Shaping a nanobody for an Oceanithermus antitoxin domain

The target is the antitoxin Xre-like helix-turn-helix domain-containing protein from Oceanithermus.

Target sequence: MPLAHTGVFGPAPILPLRNRKKDYDARAIAEVLGIPLSTLAPILGVDSSTLSRNSATPKIRKRAAELERILRMLEELYGDLDYAVAWLKTPSTRWSEEGSLSAIELMAKEPWGMKLVYQTVANLYRGEPET

Starting nanobody, numbered sequentially like the target: EVQLVESGGGLVQAGGSLRLSCAASGFTSSKDIRTWYRQAPGKEREWVAAILGSGTKVYADSVKGRFTISRDNSKNTVYLQMNSLKPEDTAVYYCNVFIKDPSGEWVNYWGQGTQVTVSS

In silico complex, binder last:
């Protein structure tokens, strides 16, 4: 291990995910992730039409905050936001033995997907062995 | 053809326990993802617990510490051990398999459900 991790999560929100009022912006999130709104909607726990009409509900805010925390931890682990996004989009044996699912796909297809991805990334961020 | 049959539901007093089983047929894979869902009258269907082919488990906050998901690949069966049951656990419980089909697409298959009723 080079330098020991200091035990703090990143210092600030990821501002490209938010509008001028500092509320989460679904289009901005989709743009950062490089995915369509139709893929983002189930990740945020809503259907596409709901997300298009209103991206500021408490449910969407809660899910977006969880996603931001995942991205922040990955960004600190890997050095920049682009690598954090690539980590989420790269198919991995972490989610299926065949390695055919990415974290993005798991979060979009399973309602529990974000919880598992969060737990995995949090464990990596703290340096705990994955089990 | 993929078939899922839930069993083990019933009527139980609050604080009691039940063990649900979901026997699968029509595929022989340890690579699938199994999820228990439940749906109470007048409410949306919600996930309860999931187990990956690796054995990794995830639980909804409302059941963590009370419910345990497990699988026996030799019987192609997934279980849900439900302890410390509460009236709000009353629902139809559904088994789900998420598996890669022959075309390479990930597909969900559903069972018929088993009723769990917890009396106060």
């Amino acid at each position: 291990m080079p330098l020991a991790h200091t035990g703090v999560f990143g210092p600030a929100p990821i501002l490209p995910l938010r509008n001028r009022k500092k509320d989460y912006d679904a289009r901005a999130i989709a743009e950062v992730l490089g995915i369509p709104l139709s893929t983002l909607a189930p990740i945020l726990g809503v259907d596409s039409s709901t997300l298009s009409r209103n991206s500021a509900t408490p449910k969407i805010r809660k899910r977006a905050a969880e996603l931001e925390r995942i991205l922040r931890m990955l960004e600190e682990l890997y050095g920049d936001l682009d690598y954090a996004v690539a980590w989420l989009k790269t198919p991995s044996t972490r989610w299926s033995e065949e390695g055919s699912l990415s974290a993005i796909e798991l979060m979009a297809k399973e309602p529990w997907g974000m919880k598992l991805v969060y737990q995995t990334v949090a464990n990596l961020y703290r340096g705990e062995p994955e089990t | 053809e993929v078939q899922l049959v839930e069993s083990g539901g019933g009527l139980v007093q609050a604080g009691g326990s039940l063990r649900l089983s979901c026997a699968a047929s029509g595929f022989t894979s340890s690579k699938d993802i199994r999820t228990w869902y439940r749906q109470a009258p007048g409410k949306e269907r919600e996930w309860v617990a999931a187990i990956l082919g690796s054995g990794t488990k995830v639980y909804a906050d409302s059941v963590k510490g009370r419910f345990t998901i497990s699988r026996d690949n030799s019987k192609n069966t997934v279980y849900l051990q439900m302890n410390s049951l509460k009236p709000e656990d009353t629902a139809v419980y559904y088994c789900n398999v998420f598996i890669k089909d022959p075309s390479g697409e990930w597909v969900n298959y559903w069972g018929q459900g088993t009723q769990v009723t917890v009396s106060s």

All structures and binding outcomes here are computational predictions, and none has been measured.

What happens with methionine in place of binder Ile33, which rests against target Trp112, and alanine in place of Gly53, which grazes target Glu97?

Prediction: This design is expected to be a much weaker binder, so the starting nanobody remains the parent sequence. No reliable complex emerges, leaving the cause unclear.

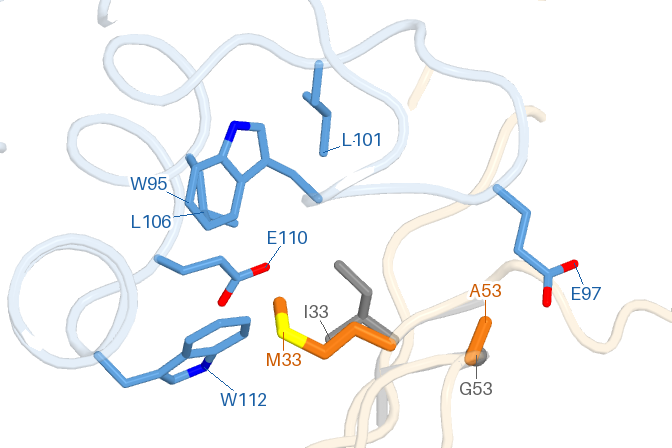
Binder Met33 and Ala53 overlaid on the parent's pose near target Trp112 and Glu97, with old side chains gray, new ones orange and target residues blue. Here and below, any dashes link polar atoms that lie close in one sampled model; only those that persist from model to model count as bonds in the text.

What about threonine in place of binder Ile33, beside target Trp112, and leucine in place of Trp106, which touches target Ser96 and Leu101 and hydrogen-bonds to Ser100?

Prediction: A much weaker binder is expected, and the parent stays. The model cannot place it convincingly, perhaps because both changes remove nonpolar surface.

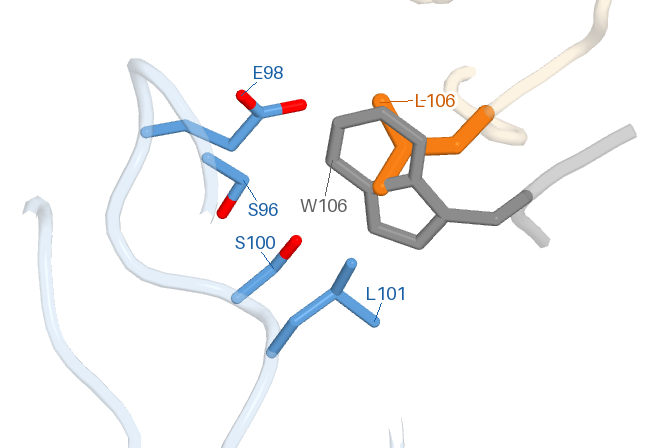
Leucine in place of binder Trp106, near target Ser96, Ser100 and Leu101.

Binder Lys31 forms a salt bridge with target Glu98, binder Thr35 hydrogen-bonds to target Trp112, and binder Phe98 lies against target Lys109 and Glu110. What follows from arginine in place of both Lys31 and Thr35, plus leucine in place of Phe98?

Prediction: The design is expected to bind far more weakly and is dropped. It has no dependable pose; a long, charged arginine may fit poorly beside target Trp112.

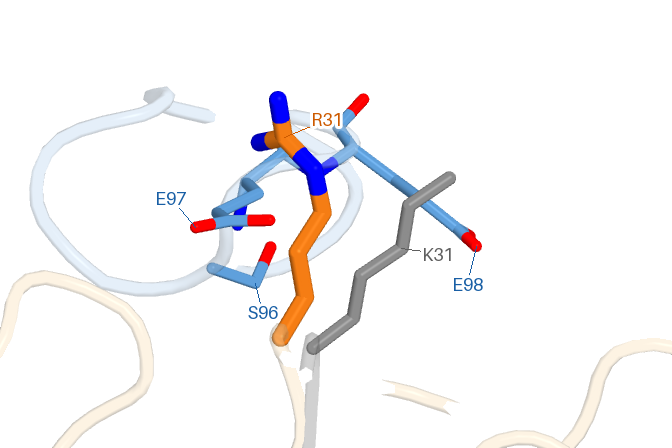
Arginine in place of binder Lys31, overlaid on the parent's pose near target Glu97 and Glu98.

How does the binder fare with tyrosine in place of Leu52, which contacts target Trp95, Trp112 and Leu116, and asparagine in place of Tyr59, which brushes target Lys115?

Prediction: Much weaker binding is expected, so neither change stays. The binding arrangement is uncertain, though tyrosine could crowd that hydrophobic patch.

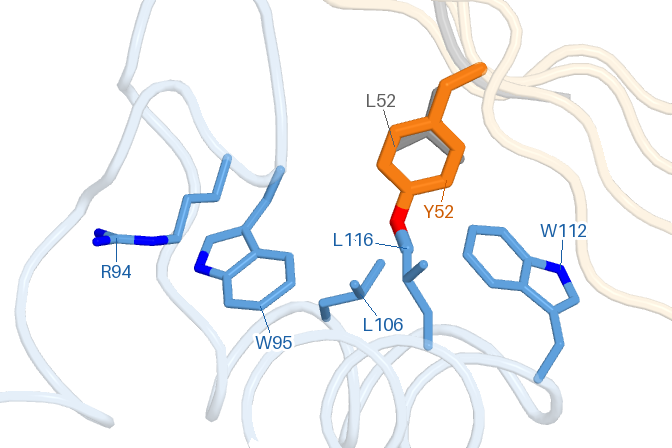
Tyrosine in place of binder Leu52, near target Trp95, Trp112 and Leu116.

What if the binder has lysine in place of Ser54, just touching target Glu97, and glutamine in place of Val58, which sits against target Trp112 and Lys115?

Prediction: It is expected to be a much weaker binder and is set aside. With no trustworthy pose, one can only suspect that polar glutamine suits this site poorly.

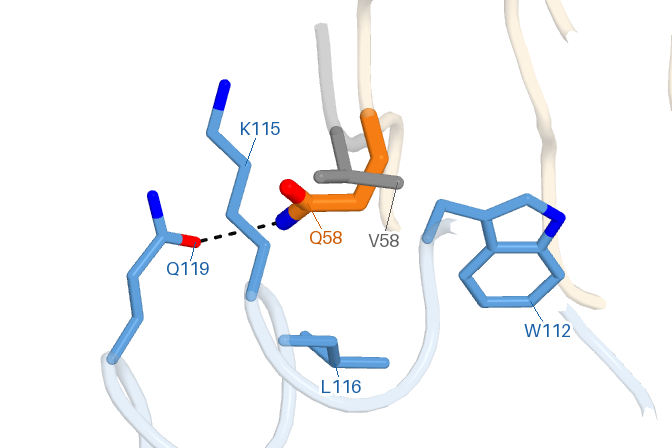
Glutamine in place of binder Val58, near target Trp112 and Lys115.

Binder Leu52 meets the hydrophobic patch around target Trp112, while binder Phe98 and, faintly, Asn108 touch target Glu110. What comes of tyrosine in place of Leu52, glutamate in place of Phe98 and histidine in place of Asn108?

Prediction: The parent holds, as this is expected to be a far weaker binder. No clear complex forms in the model. Crowding by tyrosine and repulsion between glutamates are both plausible.

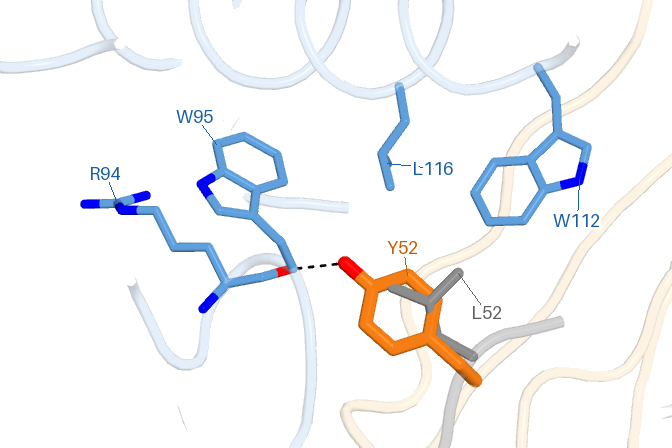
Tyrosine in place of binder Leu52, near target Arg94, Trp95 and Trp112.

What about threonine in place of binder Lys57, which has no consistent target contact, and leucine in place of Phe98, beside target Lys109 and Glu110?

Prediction: This is expected to be a stronger binder and becomes the parent sequence. Leucine keeps those contacts, and binder Val58 reaches target Leu116. Binder Asn108 and the Trp106 backbone gain hydrogen bonds to target Glu110 and Lys109 respectively, though that tryptophan loses one to target Ser100. The smaller leucine may let its neighbours settle closer, but its effect is not isolated.

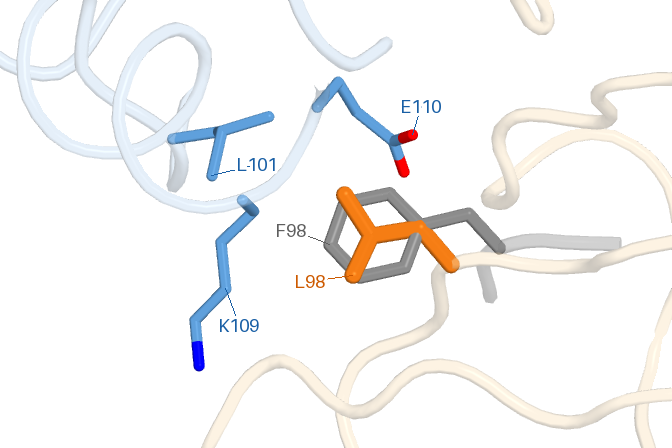
Leucine in place of binder Phe98, near target Leu101, Lys109 and Glu110.

Binder Thr56 grazes target Leu116, binder Leu98 touches target Lys109 and Glu110, and binder Trp106 spans target Ser96, Ser100, Leu101 and Lys109. What happens with valine in place of Thr56, phenylalanine in place of Leu98 and tyrosine in place of Trp106?

Prediction: A weaker binder is expected, and the changes are discarded. Tyrosine hydrogen-bonds to target Ser96 and Ser100, but binder Tyr37 and Asn108 lose their bonds to target Glu110, which may matter more.

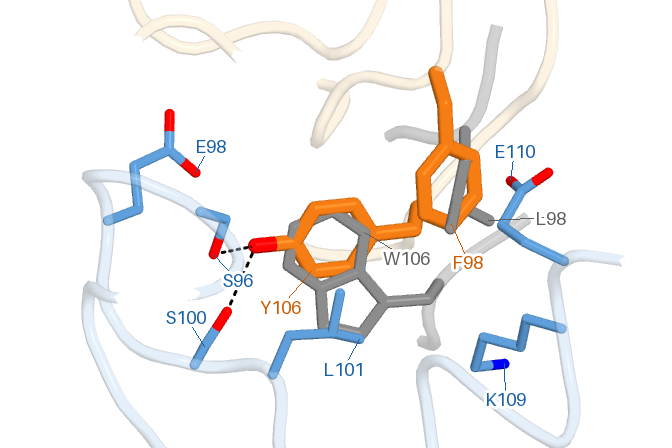
Binder Tyr106 and Phe98 replacing tryptophan and leucine, near target Ser100, Leu101 and Glu110.

How about asparagine in place of binder Thr35, a hydrogen-bond partner of target Trp112, and alanine in place of Gly53, at the edge of target Glu97?

Prediction: The design is expected to be a much weaker binder and is not kept. Its pose is unresolved, but binder position 35 may need a compact, branched side chain.

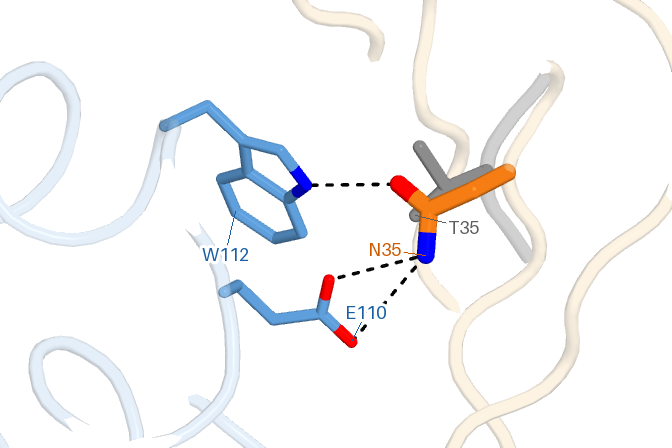
Asparagine in place of binder Thr35, near target Glu110 and Trp112.

Binder Ser30 and Ser54 both skim target Glu97. What follows from histidine in place of Ser30 and tyrosine in place of Ser54?

Prediction: Weaker binding is expected, leaving the parent unchanged. Both rings now lie against target Glu97, so the contacts do not explain the decline.

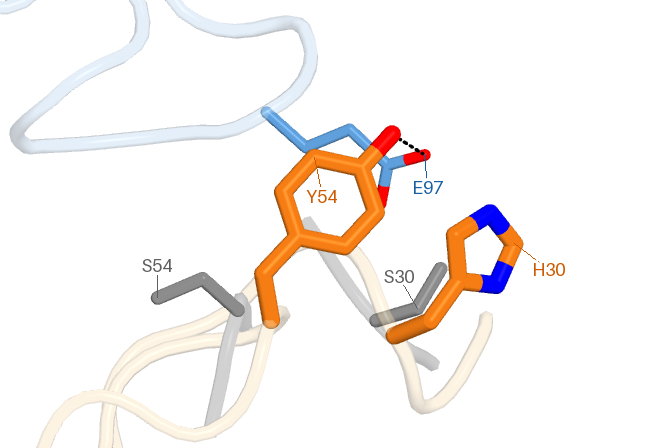
Binder Tyr54 and His30 replacing serines, beside target Glu97.

What if the binder carries valine in place of Ile33, against target Trp112, and proline in place of Asn108, which hydrogen-bonds to target Glu110?

Prediction: It is expected to be a much weaker binder and is dropped. Valine still touches target Trp112, but proline makes no lasting contact, and binder Tyr37 also loses its bond to target Glu110. Proline cannot donate a hydrogen bond and may distort the CDR3 loop.

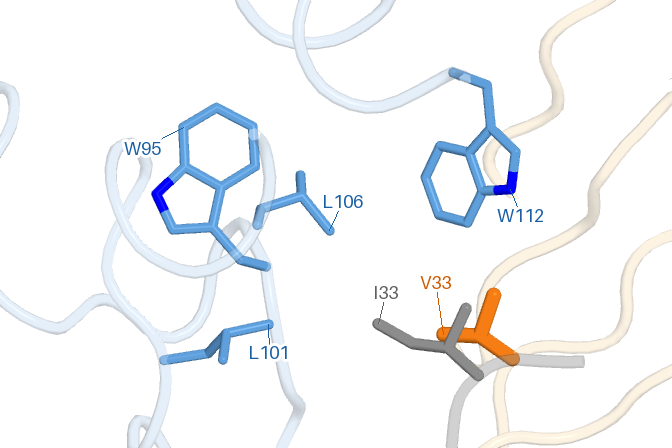
Valine in place of binder Ile33, near target Trp95, Leu106 and Trp112.

What about tryptophan in place of binder Tyr59, whose backbone hydrogen-bonds to target Lys115, and arginine in place of Leu98, against target Lys109 and Glu110?

Prediction: The parent stays, since a weaker binder is expected. Arginine forms a salt bridge with target Glu110 and bonds to the Lys109 backbone. However, binder Tyr37, Trp106 and position 59 lose hydrogen bonds, possibly outweighing those gains.

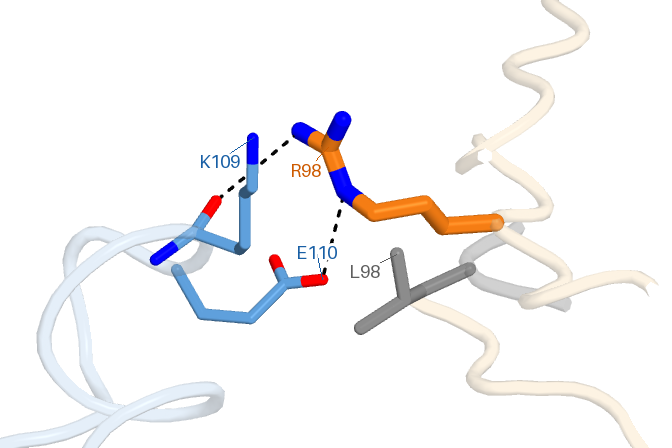
Arginine in place of binder Leu98, near target Lys109 and Glu110.

Binder Thr35 and Asn108 hydrogen-bond to target Trp112 and Glu110 respectively, and binder Ser54 brushes target Glu97. What comes of valine in place of Thr35, aspartate in place of Ser54 and histidine in place of Asn108?

Prediction: The design is expected to be a stronger binder, and all three changes enter the parent sequence. Valine nestles against target Trp112, histidine keeps the bond to Glu110, and aspartate sits near the like charge of target Glu130. The pose shifts, with binder Ser29 gaining a bond to target Glu97 and binder Tyr37 leaving target Glu110 and Pro111. Valine, shaped like threonine but nonpolar, may suit the tryptophan ring, though the credit cannot be divided.

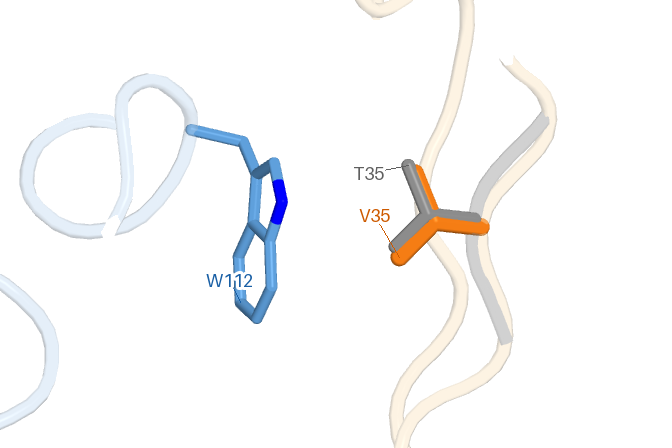
Valine in place of binder Thr35 beside target Trp112, with the old binder overlaid on the new pose.

Binder Val35 touches target Trp112, binder Thr56 meets target Gln119 and hydrogen-bonds to Asn123, and binder Val58 contacts target Lys115, Leu116 and Gln119. What happens with glutamine in place of Val35, valine in place of Thr56 and threonine in place of Val58?

Prediction: A far weaker binder is expected, and nothing is retained. No credible pose appears, perhaps because nonpolar contacts turn polar while a hydrogen-bonding hydroxyl disappears.

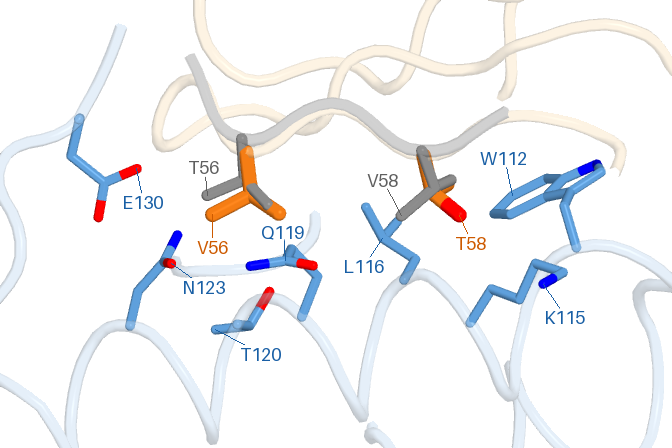
Binder Thr58 and Val56 replacing valine and threonine, overlaid on the parent's pose near target Leu116, Gln119 and Asn123.

How does the binder fare with lysine in place of Ile99, which has no stable target contact, and isoleucine in place of Trp106, now resting on target Leu101?

Prediction: It is expected to be a stronger binder and takes over as the parent sequence. Lysine forms a salt bridge with target Glu98, and isoleucine touches target Leu101 and Lys109. Binder Ile33 and Leu52 also reach target Trp95 and Thr120 respectively. Charge pairing and closer packing may both contribute.

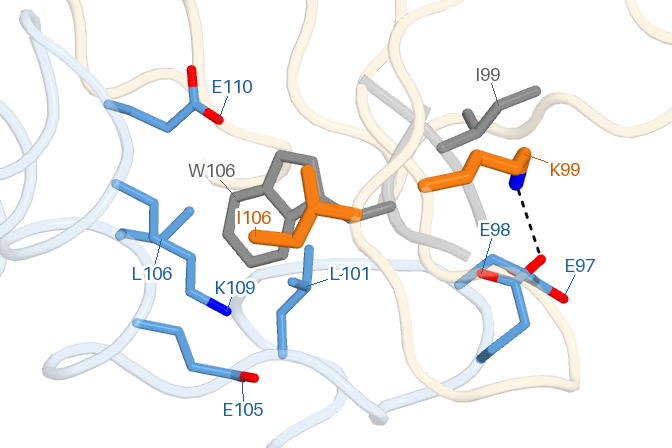
Binder Ile106 and Lys99 replacing tryptophan and isoleucine, near target Glu98, Leu101 and Lys109.

Binder Ile33 contacts target Trp95, Leu106, Trp112 and Leu116, while binder Leu98 contacts target Leu101, Leu106, Glu110 and Trp112. What about proline in place of Ile33 and phenylalanine in place of Leu98?

Prediction: Binding is expected to weaken, so the parent stands. Proline reaches only target Trp112, and phenylalanine loses target Glu110. Proline is probably too short to cover the patch.

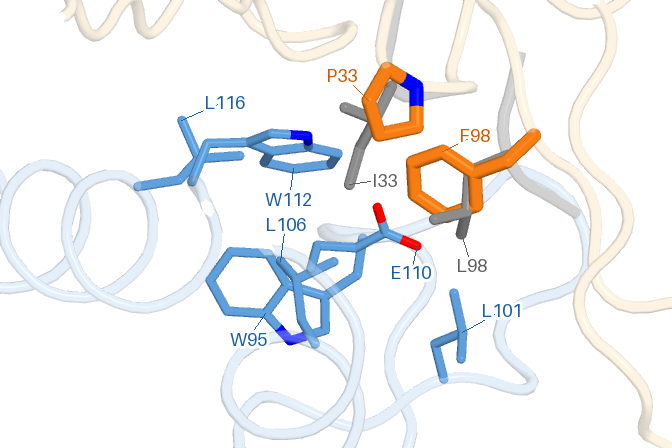
Binder Phe98 and Pro33 replacing leucine and isoleucine, near target Trp95, Leu106 and Trp112.

Binder Val35 and Leu98 both touch target Trp112, and binder Ile106 meets target Leu101 and Lys109. What follows from restoring threonine in place of Val35, phenylalanine in place of Leu98 and tryptophan in place of Ile106?

Prediction: This is expected to be a weaker binder and is set aside. Threonine only grazes target Trp112. Both aromatic residues make contacts, but binder Leu52, Thr56 and Val58 lose interactions with target Thr120, Asn123 and Gln119 respectively. The larger rings may tilt the binder away from that helix.

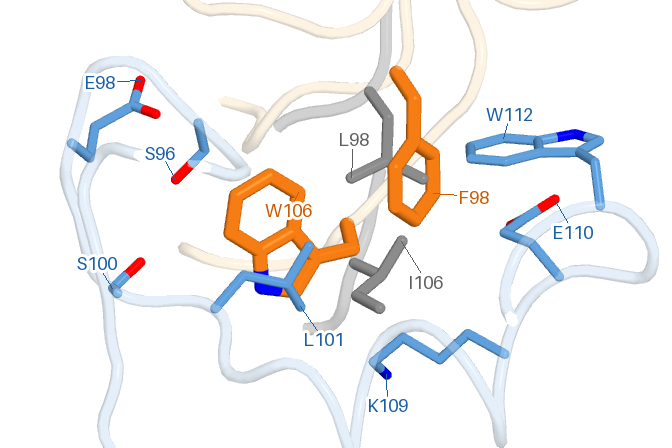
Binder Phe98 and Trp106 replacing leucine and isoleucine, near target Leu101, Lys109 and Glu110.

Binder Ser29 hydrogen-bonds to target Glu97, binder Ile33 covers the hydrophobic patch, and binder Ala50 skims target Trp112. What happens with aspartate in place of Ser29, proline in place of Ile33 and isoleucine in place of Ala50?

Prediction: A weaker binder is expected, and the parent remains. Isoleucine contacts target Trp112, but proline gives up target Trp95, Leu106 and Leu116, and aspartate faces target Glu97 and Glu98. Lost packing and charge repulsion are the likely costs.

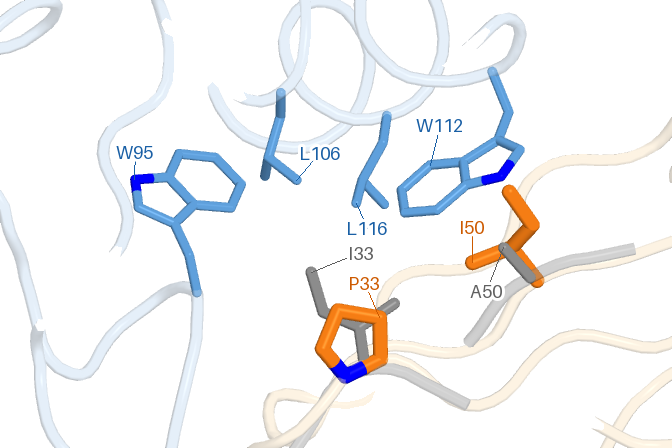
Binder Pro33 and Ile50 replacing isoleucine and alanine, near target Trp95, Trp112 and Leu116.

The best design overall carries Val35, Asp54, Thr57, Leu98, Lys99, Ile106 and His108. Its interface is modelled with confidence, and it is expected to be a much stronger binder than the starting nanobody.

Final sequence: EVQLVESGGGLVQAGGSLRLSCAASGFTSSKDIRVWYRQAPGKEREWVAAILGDGTTVYADSVKGRFTISRDNSKNTVYLQMNSLKPEDTAVYYCNVLKKDPSGEIVHYWGQGTQVTVSS

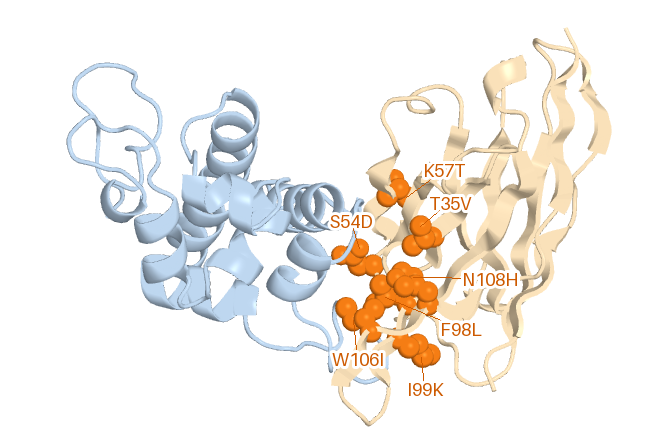
The whole final complex, with the target pale blue, the binder pale orange and changed side chains as orange spheres.

Because changes always came in groups, the lessons for single positions are inferences. The predictions favor branched, nonpolar side chains at binder positions 33, 35, 52, 58, 98 and 106, covering target Trp95, Leu101, Leu106, Trp112 and Leu116. Binder framework residues Tyr37 and Trp47 also engage target Trp112.

Around that core, they favor matched polar partners. Binder Lys99 and Lys100 pair with target Glu98 and Glu105, and binder Asp54 and Asp61 with target Arg94 and Lys115. Binder Ser29, Thr56 and His108 hydrogen-bond to target Glu97, Asn123 and Glu110.

On the binder, the predictions argue against replacing Ile33, and against larger polar residues at 35, tyrosine at 52, polar residues at 58, aromatic or charged residues at 98, proline at 108 and an acid at 29. Overall, they favor a snug aliphatic core with complementary charges around its rim.